The target is a DUF2284 domain-containing protein from Dehalococcoidia.

Target sequence: MNKIKEYSKKLGIDICVEIQPAVLVPEERIRSYCEENKCGSYGRNYTCPPNVGSLDEIRERIKKYGHGYLFQYSRELDLKKDLKKLLKSKDDFHNMILKVEDYTKKEGIEDVWGLIGGNCGLCDTCAIQKDKPCRHPDKARMSLEAIGIDVVNLLDTLGLDSNFHQDRITWTGCILY

Starting binder sequence: GKEEKKRELERLMEKHPSARPFIEYNMEDADEDELRAIIKVVRIFEKSGMGDKQFFKFLKEFVRFLQ

All structures and binding outcomes here were computed by a structure prediction model; none was measured in an experiment.

## Trial 1: E34Q and R64A

Both mutations removed a charge from the starting binder. Glu34 had formed a salt bridge with target Lys84, while Arg64 only grazed the target around Glu145 and Phe164. In their presence, predicted binding appeared diminished, so the starting design remained the template, the best design so far. The model could not place the variant with confidence. Lost electrostatic attraction may have contributed, but neither mutation was tested alone.

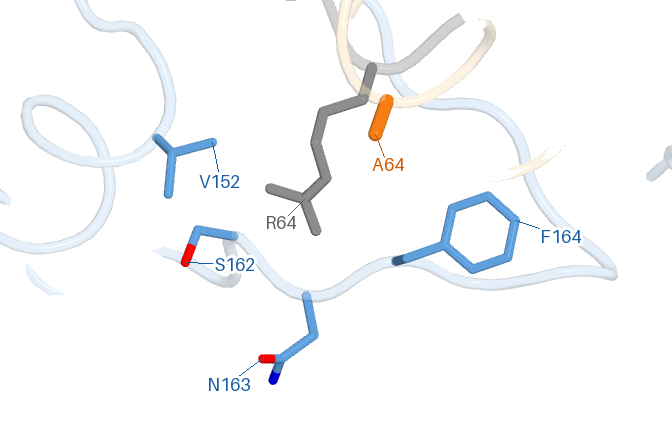
R64A near target Val152, Ser162, Asn163 and Phe164, with the old side chain in gray, the new one in orange and target residues in blue. Each close-up shows one of several predicted models, with close polar atoms joined by dashes; the text counts only contacts that most of the models share.

## Trial 2: Y25H and F62Y

Binder Tyr25, in helix 2, rested against target Lys81, and Phe62, in helix 4, made only glancing contact with target Lys38 and Cys39. Following these mutations, the complex showed improved predicted binding, and the variant became the template.

His25 kept the Lys81 contact and added a hydrogen bond to its backbone, while Tyr62 settled against Cys39. Binder Arg36 also gained packing with target Asp124. Both new rings can combine packing with hydrogen bonding, which plausibly suited these partly polar loops, though their contributions could not be separated.

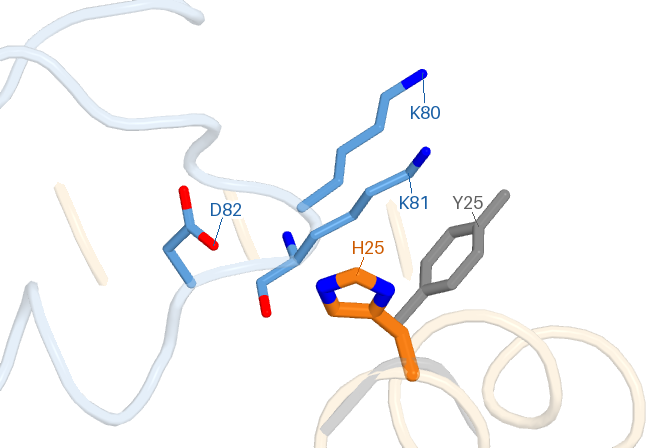
Y25H beside target Lys80, Lys81 and Asp82.

## Trial 3: F65A

Binder Phe65, near the end of helix 4, lay against target Tyr33 and Cys39. With alanine in its place, the complex was predicted to be more stable, and the mutation was carried forward.

Ala65 touched target Lys38 and Cys39, and binder Leu59 picked up a contact with target Leu79. Removing the ring probably let the helix seat more comfortably, with a methyl group enough to cover Cys39.

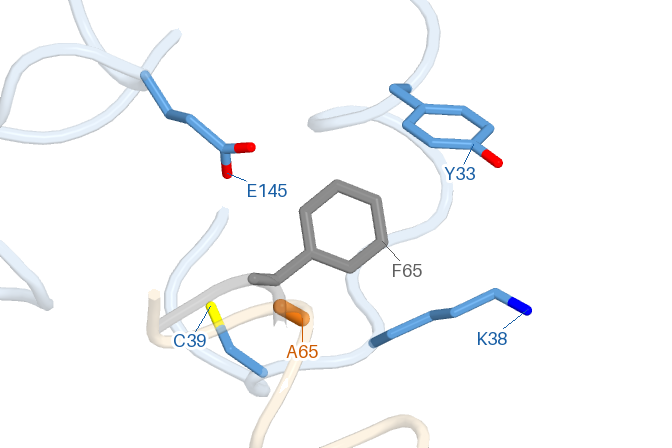
F65A with target Tyr33, Lys38, Cys39 and Glu145.

## Trial 4: A30W, E34Y, I38Y and A65M

In the template, loop residue Ala30 had no consistent target contact, Glu34 paired with target Lys84, Ile38 touched target Leu83, and Ala65 met target Lys38 and Cys39. In the presence of all four mutations, predicted binding appeared greatly diminished, and the template was kept.

No reliable pose emerged. Every replacement was larger, and one removed a salt bridge, so crowding and lost charge pairing were both possible causes.

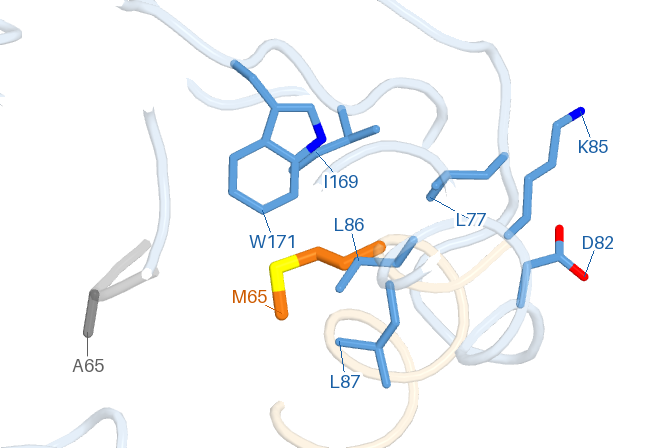
A65M, with the variant laid onto the earlier design's pose and target residues including Leu86, Leu87, Ile169 and Trp171 drawn.

## Trial 5: L59A

Binder Leu59, in helix 4, packed against target Leu79. Following its shortening to alanine, the complex showed severely impaired predicted binding, and the leucine stayed.

The model no longer settled on a binding mode. This particular template may have depended on the hydrophobic contact between the two leucines, although without a pose that remained an inference.

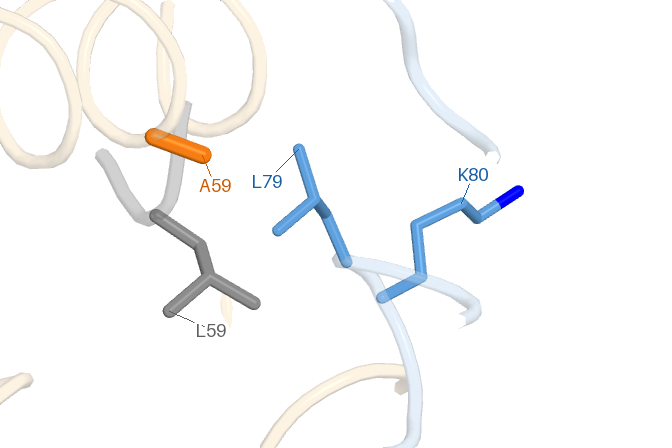
L59A near target Leu79 and Lys80.

## Trial 6: I44L

Binder Ile44, in helix 3, covered target Gly40. With leucine there, the complex was predicted to be about as stable as before, so the template did not change.

Leu44 covered the same glycine, and binder His25 gained a hydrogen bond to target Asp82. Glycine leaves its backbone exposed, and either isomer seemed able to lie against it.

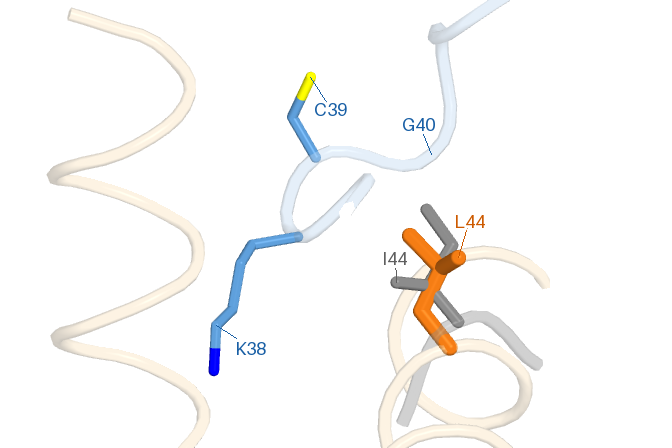
I44L beside target Lys38, Cys39 and Gly40.

## Trial 7: D33S, I44L, K60V and V63A

Binder Asp33 sat near the like charge of target Asp124. Binder Ile44, Lys60 and Val63 touched target Gly40, Phe164 and Leu79, respectively. In the presence of these mutations, predicted binding appeared enhanced, and all four entered the template.

Ser33 hydrogen bonded to Asp124, while Leu44, Val60 and Ala63 kept their predecessors' partners. Along helix 2, Phe22 gained packing with target Lys81, and His25 and Asn26 gained hydrogen bonds to target Asp82 and the Lys84 backbone. Binder Glu34 and Glu61 lost their salt bridges to target Lys84 and Lys38, and Leu59 left Leu79.

Exchanging repulsion for a hydrogen bond was a plausible benefit, as was placing a nonpolar valine against Phe164. Only I44L had been tested alone, with little effect, so the gain could not be assigned to one mutation.

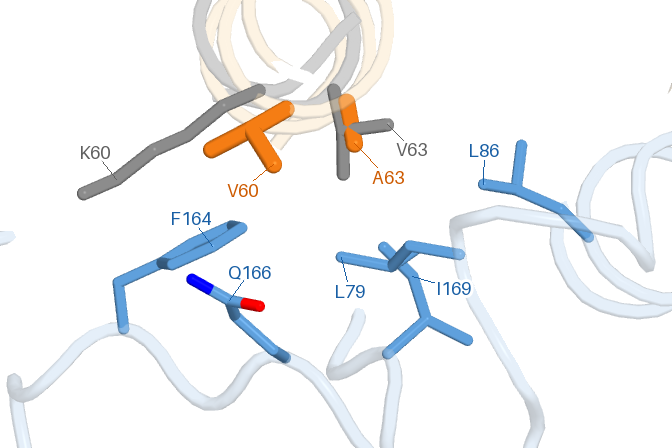
V63A and K60V with target Leu79, Leu86, Phe164, Gln166 and Ile169.

## Trial 8: Y62H and A65K

Binder Tyr62 and Ala65 both touched target Cys39, and Ala65 also reached target Lys38. Following the two mutations, the complex showed impaired predicted binding, and neither was retained.

His62 only brushed Cys39, Lys65 lay against target Tyr33 instead, and binder Leu44 lost target Gly40. The pair seemed to loosen the hold on this loop, perhaps because the smaller ring covered less and the long lysine fitted poorly.

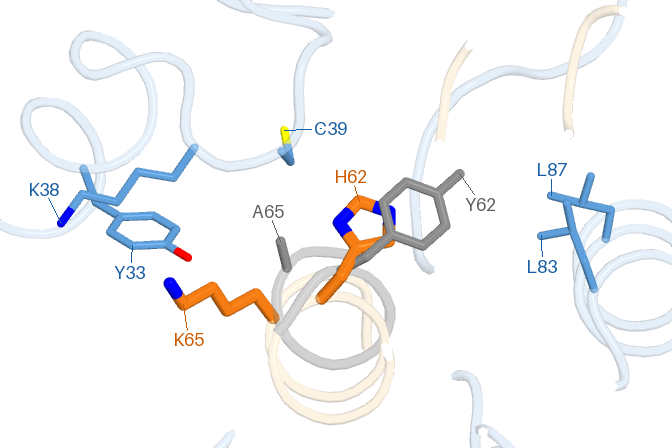
A65K and Y62H with target Tyr33, Lys38, Cys39, Leu83 and Leu87.

## Trial 9: R11E

Binder Arg11, in helix 1, made no persistent contact with the target. With its charge reversed, the complex was expected to be about as stable as before, and the template stood. Glu11 made no steady contact either, so the position probably lay too far from the interface to matter.

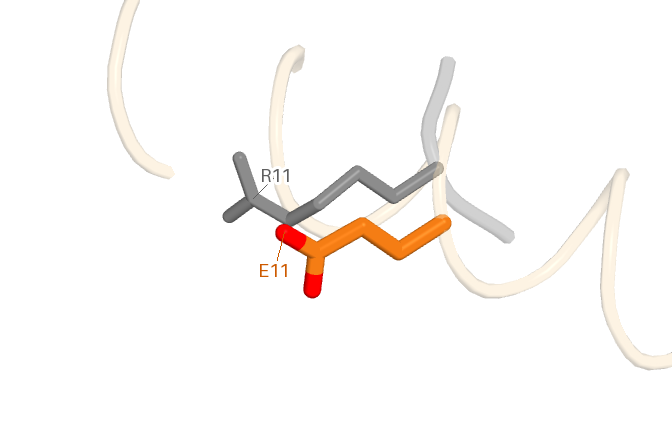
R11E, with no target residue close enough to be drawn.

## Trial 10: K2P and L59A

Binder Lys2 had no regular target partner, and Leu59 now rested against target Lys80. In the presence of both mutations, predicted binding appeared essentially unaffected, and they were not adopted.

Pro2 stayed clear of the target, Ala59 still touched Lys80, and binder Val60 gained contacts with target Leu79 and Lys80. The contrast with trial 5 suggested that context mattered: Leu59 had already left Leu79, and Val60 could now cover it. An effect of K2P could not be excluded.

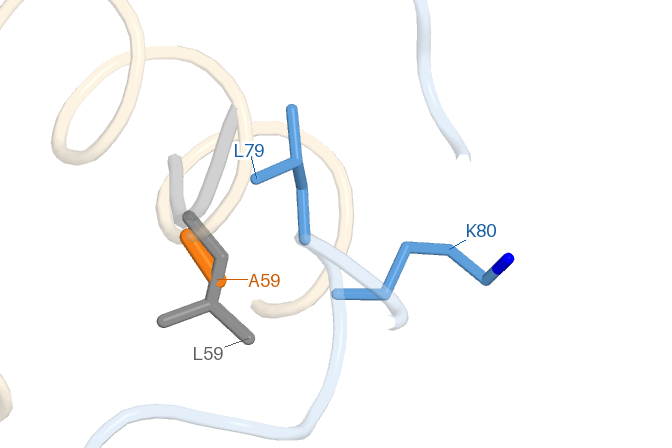
L59A next to target Leu79 and Lys80.

## Trial 11: A63L

Binder Ala63 packed against target Leu79. Following its enlargement to leucine, the complex showed greatly impaired predicted binding, so alanine was kept.

Leu63 still touched Leu79, but other helices suffered. Binder Phe22 lost target Lys81, Asn26 lost its hydrogen bond to the Lys84 backbone, and Val41 lost target Leu83. A site that had accommodated valine and alanine was probably too tight for leucine, which may have propped the binder away.

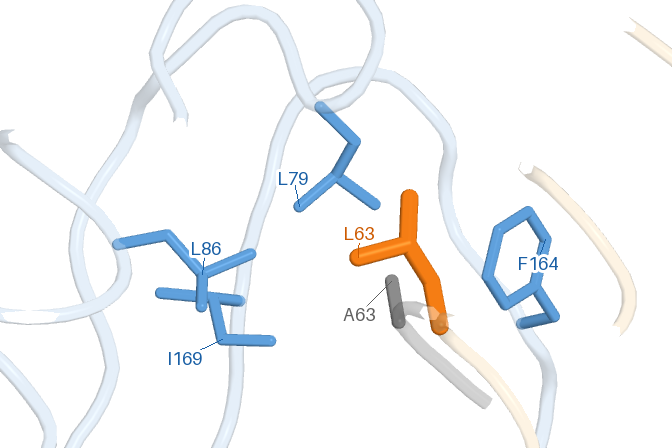
A63L among target Leu79, Leu86, Phe164 and Ile169.

## Trial 12: F56D

Binder Phe56, in helix 4, lay along target Lys80. With aspartate there, the complex was predicted to be roughly as stable as before, and the template was unchanged.

Asp56 also touched Lys80, without forming a salt bridge. Lysine offers both a hydrocarbon stem and a positive tip, which may explain why a ring and an acid served similarly.

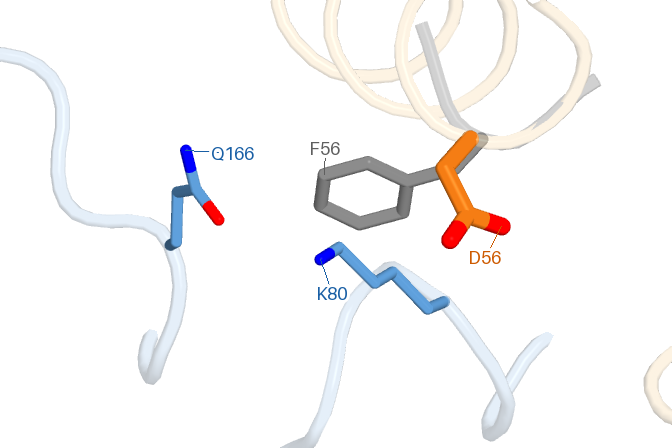
F56D near target Lys80 and Gln166.

## Trial 13: V41Y and L66Y

Binder Val41 touched target Leu83. Binder Leu66 packed against target Cys39 and Trp171 and made a backbone-to-backbone hydrogen bond with Gly118. In the presence of the two tyrosines, predicted binding appeared sharply diminished, and both were discarded.

Tyr41 still met Leu83, and Tyr66 touched Gly118 and Trp171, but its Cys39 contact and backbone hydrogen bond were gone. Binder Gln67 also lost its bond to the target Thr170 backbone. Extra bulk at either position may have shifted the C-terminus out of hydrogen-bonding alignment.

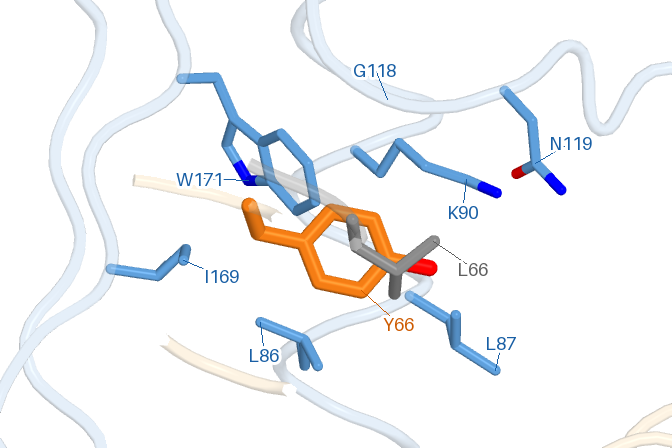
L66Y with target residues including Leu86, Gly118, Ile169 and Trp171.

## Trial 14: E28P and Y62K

Binder Glu28, in a loop, hydrogen bonded through its backbone to target Lys84, and Tyr62 covered target Cys39. Following these mutations, the complex showed much poorer predicted binding, and the template was retained.

Pro28 preserved the backbone bond. Lys62 hydrogen bonded to the target Lys38 backbone but no longer covered Cys39, and binder Leu44 and Ala65 lost their contacts with that loop. As in trial 8, replacing Tyr62 accompanied a looser fit there, although the proline could also have strained the binder.

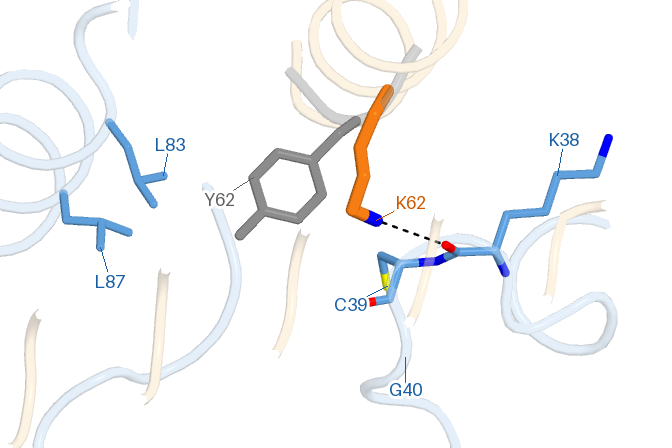
Y62K with target Lys38, Cys39, Gly40, Leu83 and Leu87.

## Trial 15: K40F and F56E

Binder Lys40, in helix 3, hydrogen bonded to the backbone of target Asp124, and Phe56 lay along target Lys80. With both mutations, the complex was predicted to be more stable, and this variant became the template.

Phe40 gave up the hydrogen bond and packed against target Gly40, while Glu56 stayed against Lys80. A flat ring suits exposed glycine backbone, and the neutral result for F56D hinted that K40F mattered more, but neither mutation was isolated.

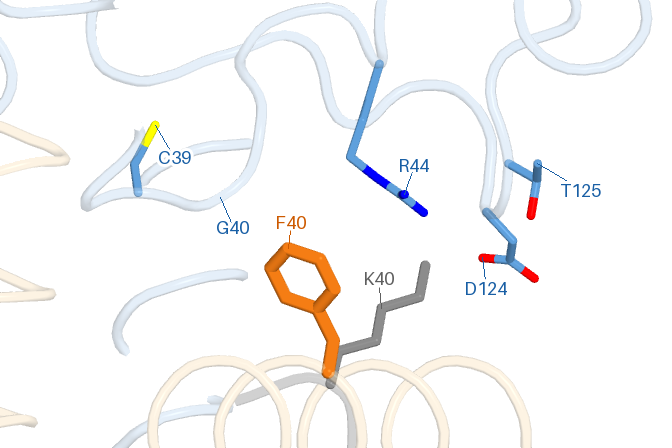
K40F with target Cys39, Gly40, Arg44, Asp124 and Thr125.

## What the predictions favor

The design from trial 15 was the best overall, with a confidently modelled interface and far better predicted binding than the start. It carried Y25H, D33S, K40F, I44L, F56E, K60V, F62Y, V63A and F65A.

Final binder sequence: GKEEKKRELERLMEKHPSARPFIEHNMEDADESELRAIIFVVRLFEKSGMGDKQFEKFLVEYARALQ

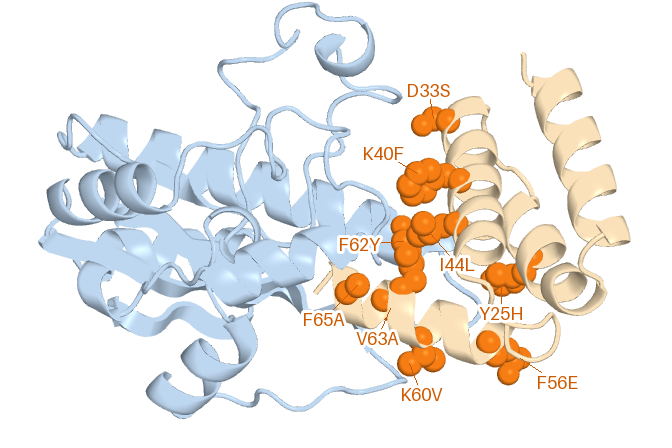
The final complex, with the target in pale blue, the binder in pale orange and side chains that differ from the start as orange spheres.

Around target Cys39 and Gly40, the predictions favored aromatic or aliphatic cover from binder Phe40, Leu44 and Tyr62, with a small alanine at 65. Near target Leu79 and Phe164, they favored compact nonpolar residues, Ala63 and Val60. Binder Phe22 and Val41 covered target Leu83, and Leu66 met Trp171.

Polar contacts framed this packing. Binder His25 and Asn26 hydrogen bonded along target Lys81 to Lys84, Ser33 and Arg36 engaged target Asp124, and Leu66 and Gln67 bonded to the backbones of target Gly118 and Thr170. Binder positions 11 and 56 tolerated very different side chains, while 59 depended on context.

The clearest thing to avoid was leucine-sized bulk at binder position 63. On the evidence of combined mutations, the predictions also argued against tyrosines at 41 and 66, long side chains at 65, replacing Tyr62 with histidine or lysine, and an acid facing target Asp124.